# A helical minibinder against ribonuclease VapC

The starting design is a 93-residue minibinder that lays its first two helices against ribonuclease VapC from Halorubraceae.

Target sequence: MKVLDATFLIDYGNEVDAAAKYLLDHSDEQFCIPAPVYTEYLLGTVHSNASTDIDAARAELSWADVIETDESTAVRAAELGDEIGPEGPELTAIDGLVAAVADELNATLVSRDNDLTHAAAREVLAVDDYRA

Starting design: NREFELAVSATIRLVRRLVKLGEPPEEIKRFLRLILGKPFKRYLEDNGLGENADEKLDALLERFAQFIKENPDISPADAKRAFEEFLRRVLSQ

The two are predicted to dock like this:
Amino acid sequence: MKVLDATFLIDYGNEVDAAAKYLLDHSDEQFCIPAPVYTEYLLGTVHSNASTDIDAARAELSWADVIETDESTAVRAAELGDEIGPEGPELTAIDGLVAAVADELNATLVSRDNDLTHAAAREVLAVDDYRA
Amino acid sequence: NREFELAVSATIRLVRRLVKLGEPPEEIKRFLRLILGKPFKRYLEDNGLGENADEKLDALLERFAQFIKENPDISPADAKRAFEEFLRRVLSQ
């Protein structure tokens, strides 16, 4: 099971070879998108186009499961930030929620984000840098 | 159905890139099953064609993956037309 962050979805939408090859190499696995990441993706489409088709943007990601976030997810995100510690990266709210979803699902987080792929974060989380 | 047609259109450019990178037809078929599997099954169920959905999907994806491998420079529009023809054949079985 894999959890996708915004960096993966941006590269997927831009037809970056590394994102496509990652999906190919893991095509028998379940892919999940945290709802905040899905929101960023949809809003990115809205901001980038003169004419927006939200249904088309949703259909492009119809192969993945969107995962809801709630209060328990928010608390877990803070706990993971604390476990990473003061020598590690400071996670944004979105990165914290992505990490929490991956942790709760016992899934591998798929990202090229410098903070999520940082060594201190990888001590706490299973992370695949699909471009490495 | 609109969801499935949009999913197909979004996928074709990416598949053509994978073919140009030398990916074998079996890997392309697995990728297409990942991307199109859920939308296709919803499409079949919504149209009362859900019987043997997995067999229909396999037949469709096998034909399309091989066709794209044999035609790596085909336009996205022509690739979509070919996919629609394979879909019609599978649904008529």

On binder helix 1, Arg2 forms salt bridges with target Asp53 and Asp55, while Leu6 and Ala10 rest on the target helix running from Asp55 to Glu60. Further along, binder Leu14 meets target Tyr12, Arg17 pairs with target Glu15 and Asp17, and Leu18 touches target Ala20. On binder helix 2, Phe31, Leu34 and Ile35 cover a hydrophobic patch made of the target's Leu23, Leu24, Phe31 and Trp63, and binder Lys38 pairs with target Asp65.

The structures and effects described here come from a structural model and, though plausible, have not been checked by experiment. Each round makes changes to the best binder so far, called the reference, and is compared with it.

## Round 1: E3K and L14Q

With E3K and L14Q, computed binding goes up sharply. Binder Gln14 lies against target Tyr12 as the leucine does, and its amide adds a hydrogen bond to that residue's backbone. Position 3 only grazes the target as either glutamate or lysine. Elsewhere, binder Phe31 gains contact with target Ala20, while Leu6 leaves target Ala59 and Arg17 loses its hydrogen bond to the backbone of target Glu15. The glutamine is the likelier source of the gain, though this round does not isolate it. Both changes enter the reference.

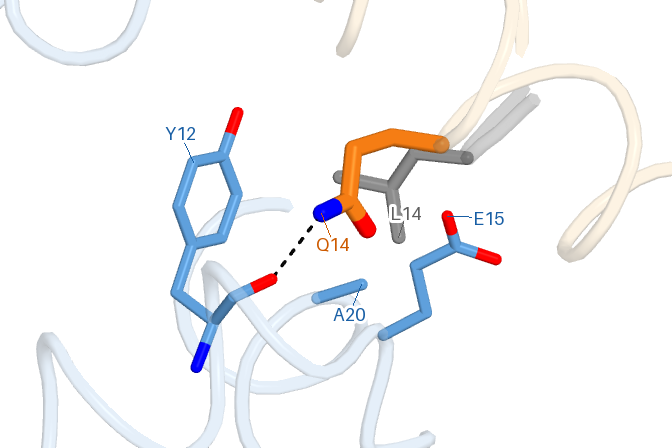
L14Q with target Tyr12, Glu15 and Ala20, showing the old side chain in gray, the new one in orange and the target's residues in blue. Only one of the repeated predictions is pictured each time, with dashes for its possible hydrogen bonds; only those that persist from model to model count as bonds in the text.

## Round 2: E27W and L34N

The pair E27W and L34N scores far below the reference and is dropped. In the reference, binder Glu27 leans on target Leu24, and Leu34 sits among target Leu23, Ser27 and Phe31. The variant cannot be placed reliably, so its contacts are unknown. A polar asparagine may suit this greasy patch poorly, and tryptophan may be too large at position 27.

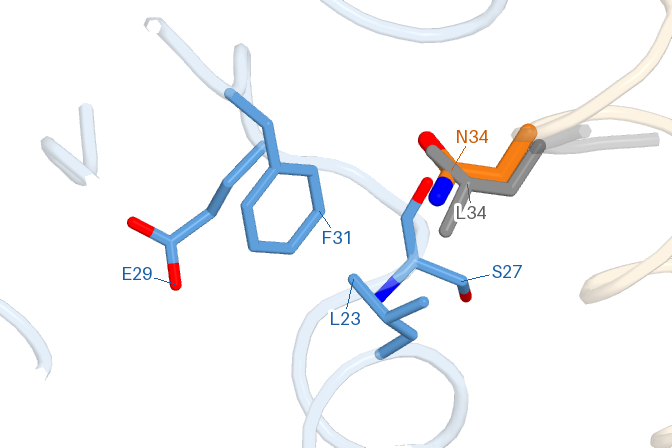
L34N shown with target Leu23, Ser27, Glu29 and Phe31.

## Round 3: E23R and F31M

Combining E23R with F31M is predicted to be strongly deleterious, and neither is kept. Binder Glu23, in the loop between the two helices, pairs with target Lys21, and binder Phe31 covers target Ala20, Leu23 and Leu24. No dependable bound arrangement emerges for the variant. Arginine would put a positive charge near the lysine, and methionine gives up a broad aromatic face, so either change could be responsible.

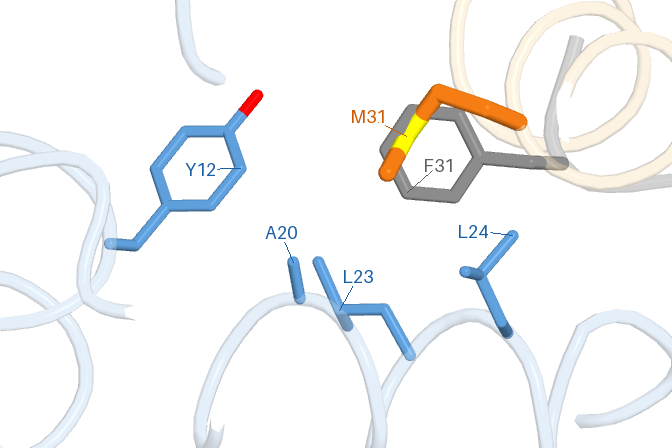
F31M alongside target Tyr12, Ala20, Leu23 and Leu24.

## Round 4: R17I

R17I outperforms the reference in silico by a wide margin and is carried forward. Binder Arg17 makes a salt bridge with target Asp17, whereas isoleucine nestles against target Glu15, Asp17 and Ala20. Its binder neighbour Leu18 also reaches target Leu24. Close packing by a compact side chain appears to be worth more here than an ion pair, even beside two acidic residues.

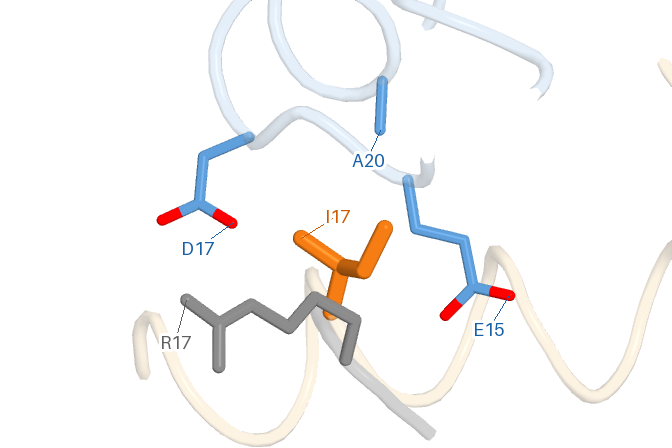
R17I with target Glu15, Asp17 and Ala20.

## Round 5: Q14F and E27W

Q14F with E27W sends computed binding steeply down, so the reference stands. The model gives no trustworthy placement for this variant. Phenylalanine cannot reproduce the hydrogen bond from binder Gln14 to the backbone of target Tyr12, and tryptophan adds bulk where binder Glu27 meets target Leu24. E27W also features in round 2, which casts suspicion on it without isolating it.

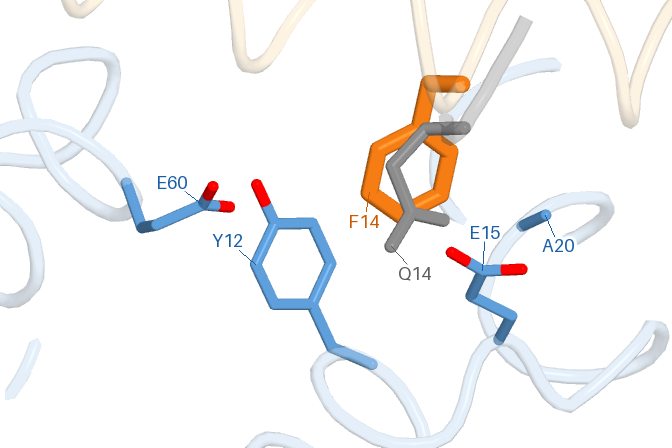
Q14F among target Tyr12, Glu15, Ala20 and Glu60.

## Round 6: E27A and I35M

Together, E27A and I35M are predicted to be beneficial, and both join the reference. Binder Ala27 still touches target Leu24. Binder Met35 keeps the isoleucine's contact with target Trp63 and extends to Tyr12, plausibly because it is longer and more flexible. The gain belongs to the pair, and comes although binder Arg30 loses a hydrogen bond to target Ser27 and binder Phe31 leaves target Ala20.

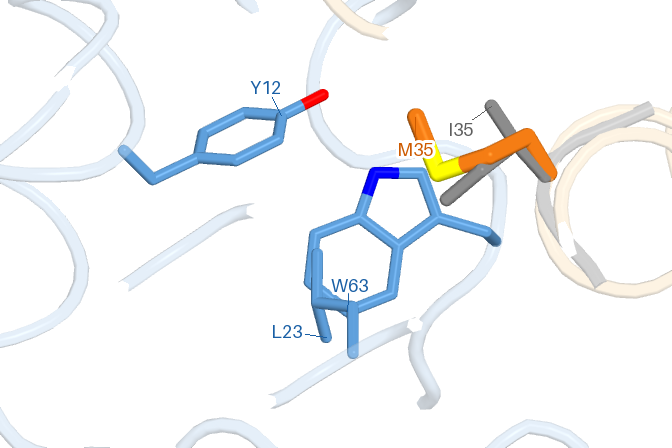
I35M next to target Tyr12, Leu23 and Trp63.

## Round 7: R2K and A10E

R2K plus A10E scores about level with the reference and is not adopted. Binder Lys2 only brushes target Asp55, giving up the arginine's salt bridges, and Leu6 also loses touch with that aspartate. Where binder Ala10 simply rests on target Glu60, glutamate adds packing and a hydrogen bond with target Tyr12 but brings its negative charge close to Glu60. These effects may cancel, or each may be small.

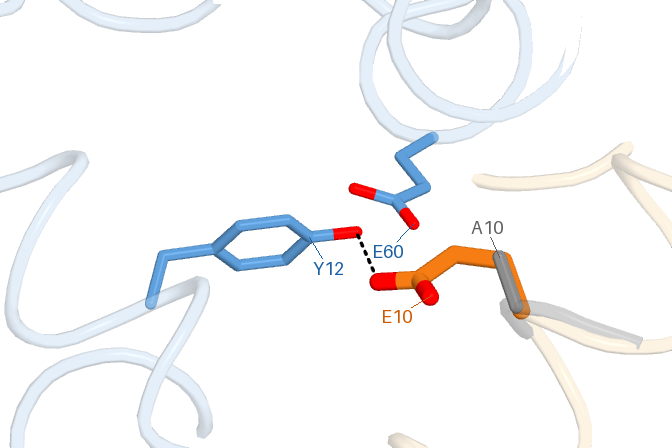
A10E with target Tyr12 and Glu60.

## Round 8: K38R and L91V

Computed binding holds steady with K38R and L91V, and the reference is unchanged. Binder Arg38 keeps the lysine's salt bridge with target Asp65 and adds a hydrogen bond to the backbone of target Ala64. Position 91, on binder helix 4, makes no lasting contact with the target as leucine or valine.

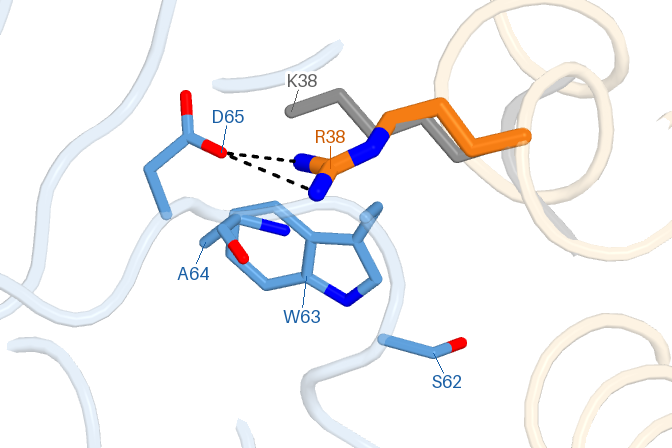
K38R beside target Ser62, Trp63, Ala64 and Asp65.

## Round 9: L18W

L18W underperforms badly in silico, so leucine stays. Binder Trp18 contacts target Ala20 and Leu24 as the leucine does, and adds a hydrogen bond to the Ala20 backbone. Binder Arg30 regains its bond to target Ser27, while Ile17 loses contact with target Asp17. These contacts do not readily explain so large a drop. One possibility is that the bulky ring disturbs the seating of helix 1.

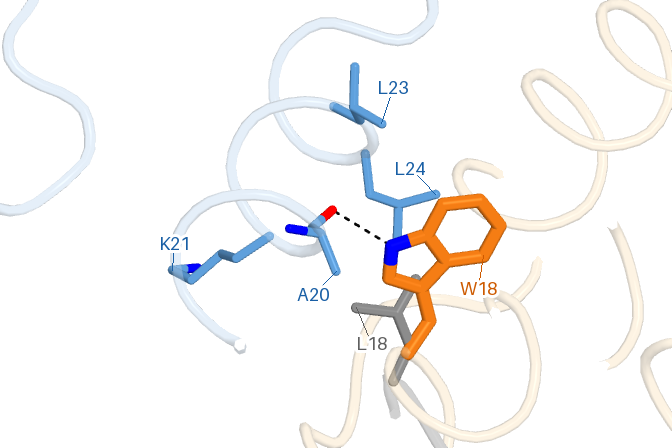
L18W shown with target Ala20, Lys21, Leu23 and Leu24.

## Round 10: K3E

The reversion K3E is predicted to be neutral, and the reference retains lysine. Binder Lys3 sits near the like charge of target Arg58, while glutamate only skims target Ala59 and Ser62. Since the charge here makes little difference, the gain in round 1 probably comes from L14Q.

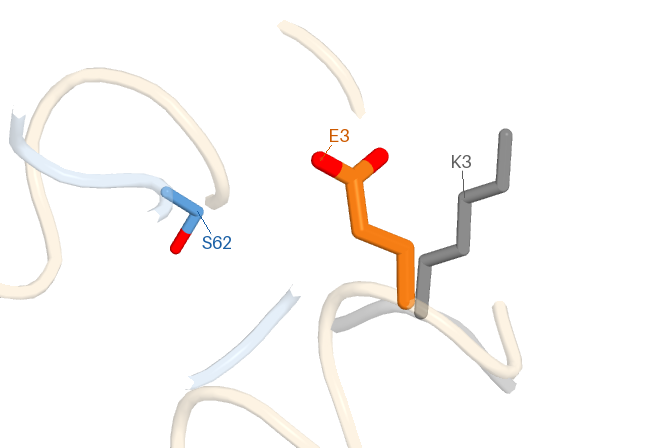
K3E with target Ser62.

## Round 11: K3E and K38R

A design with both K3E and K38R performs much like the reference in silico and is set aside. Binder Glu3 removes the positive charge near target Arg58 but hardly reaches target Ala59. Binder Arg38 again supplements the salt bridge to target Asp65 with a bond to the Ala64 backbone, to no evident advantage.

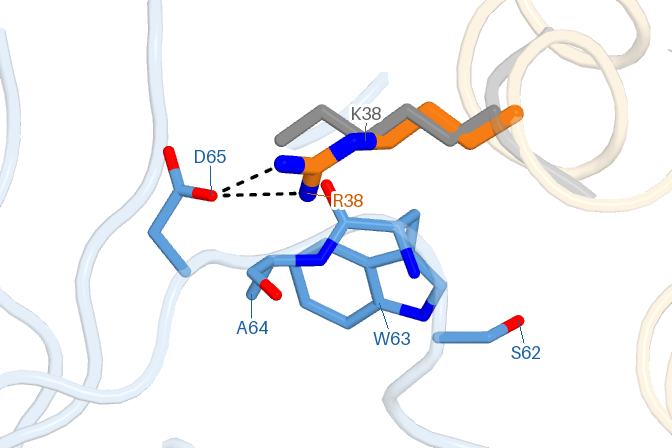
K38R and the target residues Ser62, Trp63, Ala64 and Asp65.

## Round 12: Q14L and R30T

With Q14L and R30T, the design scores below the reference, and both are discarded. Binder Leu14 touches target Tyr12 and Glu15 but lacks the glutamine's backbone hydrogen bond. Binder Thr30 settles on target Ser27, which the arginine scarcely meets. Binder Pro39 gains contact with target Ser62, and Ile17 leaves target Ala20. The result agrees with round 1 in favoring glutamine at position 14, though R30T may contribute.

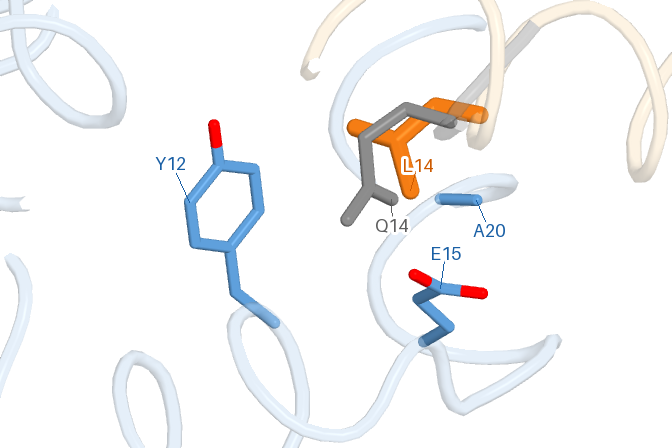
Q14L alongside target Tyr12, Glu15 and Ala20.

## Round 13: L6H

L6H leaves computed binding essentially unchanged and is not kept. Binder Leu6 rests on target Asp55 and Ala56, whereas histidine keeps the Ala56 contact and forms a hydrogen bond with target Asp53. Binder Arg2 meanwhile loses its salt bridge to that same aspartate, so one polar contact may simply replace another.

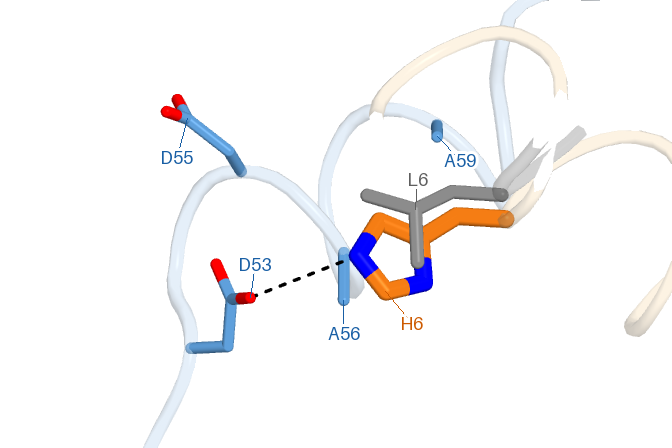
L6H among target Asp53, Asp55, Ala56 and Ala59.

## Round 14: A10L and L34N

A10L and L34N together are predicted to be highly deleterious, and the reference stands. Binder Leu10 rests on target Glu60 as the alanine does, but Arg13 loses its salt bridge to that glutamate and Leu6 leaves target Asp55. Binder Asn34 retains target Ser27 but loses target Leu23 and Phe31, although binder Met35 now reaches Leu23. Lost hydrophobic cover at position 34 would fit both this round and round 2, but the disturbance along helix 1 may also count.

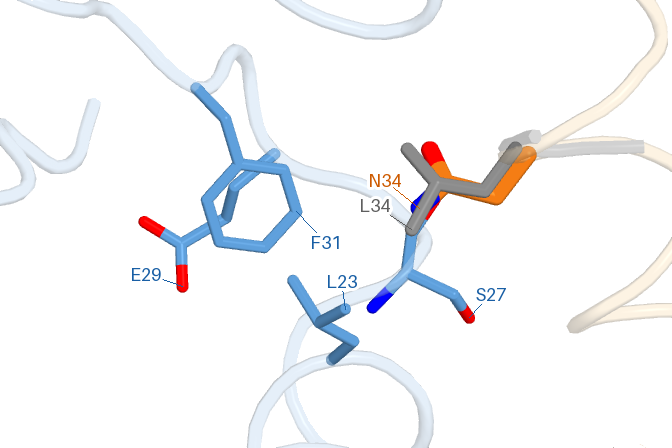
L34N next to target Leu23, Ser27, Glu29 and Phe31.

## Round 15: L34F and P39S

L34F with P39S scores on a par with the reference, which stays as it is. Binder Phe34 keeps the leucine's contacts with target Leu23, Ser27 and Phe31 and adds Trp63. Binder Ser39 forms a hydrogen bond with target Ser62, which the proline only grazes, and Arg30 bonds to target Ser27. Position 34 seems to accept a larger hydrophobic residue, but the added contacts bring no net gain.

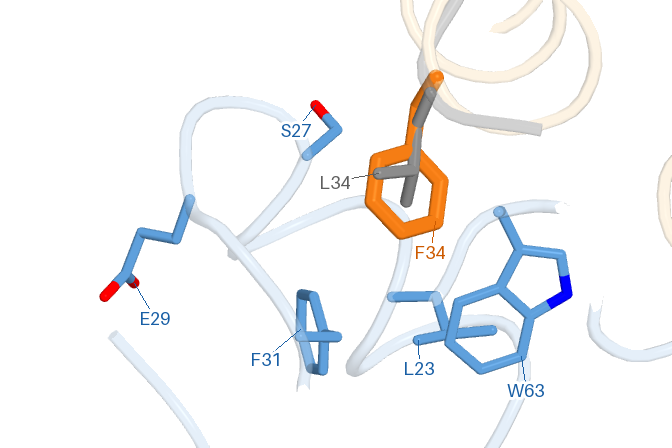
L34F with target Leu23, Ser27, Glu29, Phe31 and Trp63.

## Round 16: K38R

On its own, K38R is predicted to be neutral, and lysine remains. Both binder side chains pair with target Asp65, and only arginine bonds to the backbone of target Ala64. That extra bond appears to be worth little, perhaps because water can satisfy the backbone equally well.

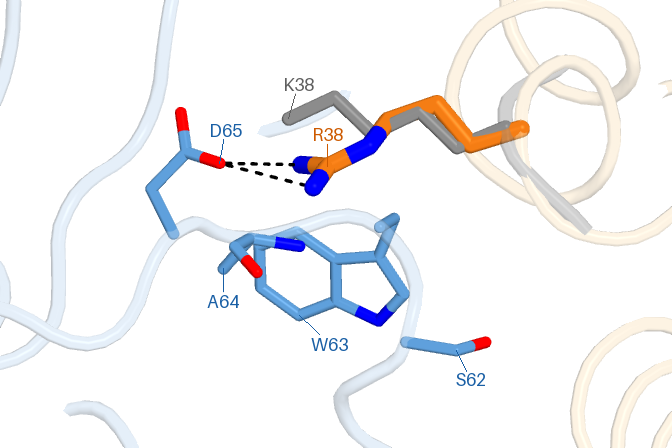
K38R shown with target Ser62, Trp63, Ala64 and Asp65.

## Round 17: L6P and K38R

L6P combined with K38R roughly matches the reference in silico and is not carried forward. Binder Pro6 touches target Ala56 and Ala59 instead of Asp55 and Ala56, and Lys3 is no longer close to target Arg58. Binder Arg38 makes the same contacts as in round 16. Proline usually disrupts helices, and may be tolerated here because it lies near the start of helix 1.

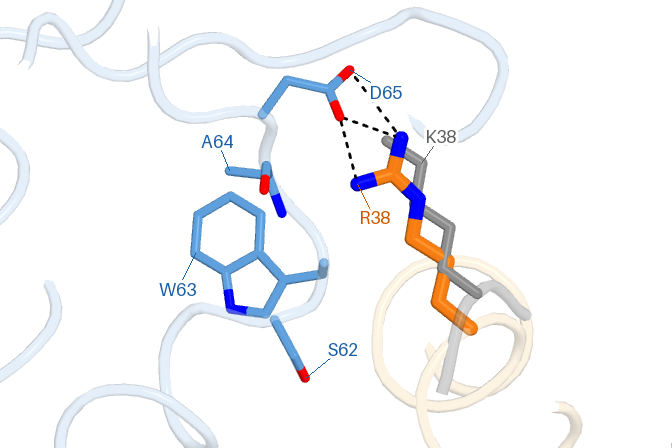
K38R alongside target Ser62, Trp63, Ala64 and Asp65.

## Round 18: L6A and F31R

Computed binding goes far down with L6A and F31R, and both are rejected. Binder Leu6 rests on target Asp55 and Ala56, and binder Phe31 on target Leu23 and Leu24, but the variant's position is too uncertain for contacts to be read. Since position 6 tolerates histidine and proline, the likelier cause is a charged arginine facing the two target leucines.

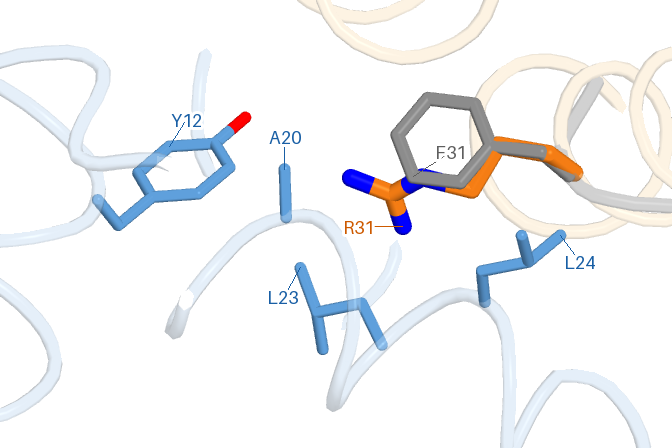
F31R among target Tyr12, Ala20, Leu23 and Leu24.

## Round 19: R2N

R2N scores about the same as the reference and is not adopted. Binder Arg2 forms salt bridges with target Asp53 and Asp55, while the shorter, uncharged asparagine has no persistent contact with the target. These ion pairs at the tip of helix 1 therefore seem to contribute little.

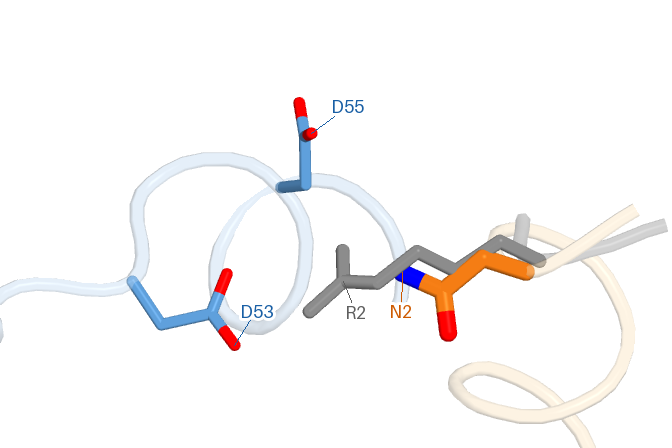
R2N with target Asp53 and Asp55.

## The resulting design: E3K, L14Q, R17I, E27A and I35M

The best design is the reference established in round 6. It scores far above the starting design, and its interface is predicted with confidence.

Final design: NRKFELAVSATIRQVRILVKLGEPPEAIKRFLRLMLGKPFKRYLEDNGLGENADEKLDALLERFAQFIKENPDISPADAKRAFEEFLRRVLSQ

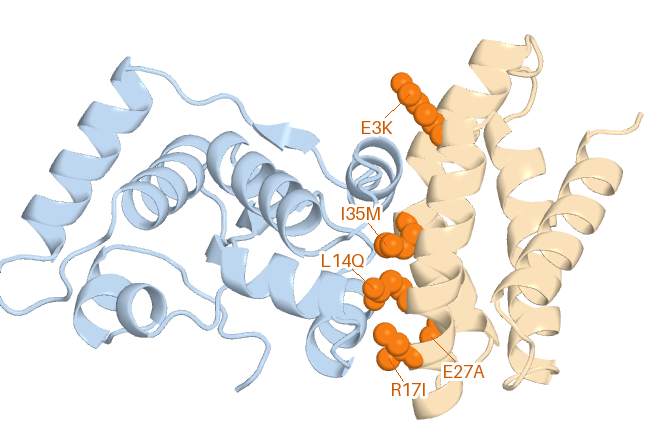
The whole final complex, with the target in pale blue, the binder in pale orange and the side chains that differ from the start as orange spheres.

## What this target wants from a binder

The predictions favor an interface centred on the target surface from Tyr12 to Leu24, together with target Phe31 and Trp63. On binder helix 1, they prefer a glutamine at position 14 that bonds to the backbone of target Tyr12, a compact hydrophobic isoleucine at 17, and leucine over tryptophan at 18. The preferences at 17 and 18 are the firmest, since each rests on a single change.

On binder helix 2, the predictions favor hydrophobic cover: phenylalanine at 31, leucine or phenylalanine at 34, and methionine at 35 accompanied by a small alanine at 27. These preferences are inferred from paired changes. Toward the edges, binder positions 2, 3, 6 and 38 tolerate substitution, and adding or removing polar contacts there does little for computed binding.

The clearest thing to avoid is tryptophan at binder position 18. Asparagine at 34, methionine or arginine at 31, tryptophan at 27, phenylalanine at 14, arginine at 23 and leucine at 10 appear only in designs with much weaker predicted binding, though none is tested alone. Overall, the predictions reward side chains that fit the central patch in size and polarity more than extra contacts around its rim.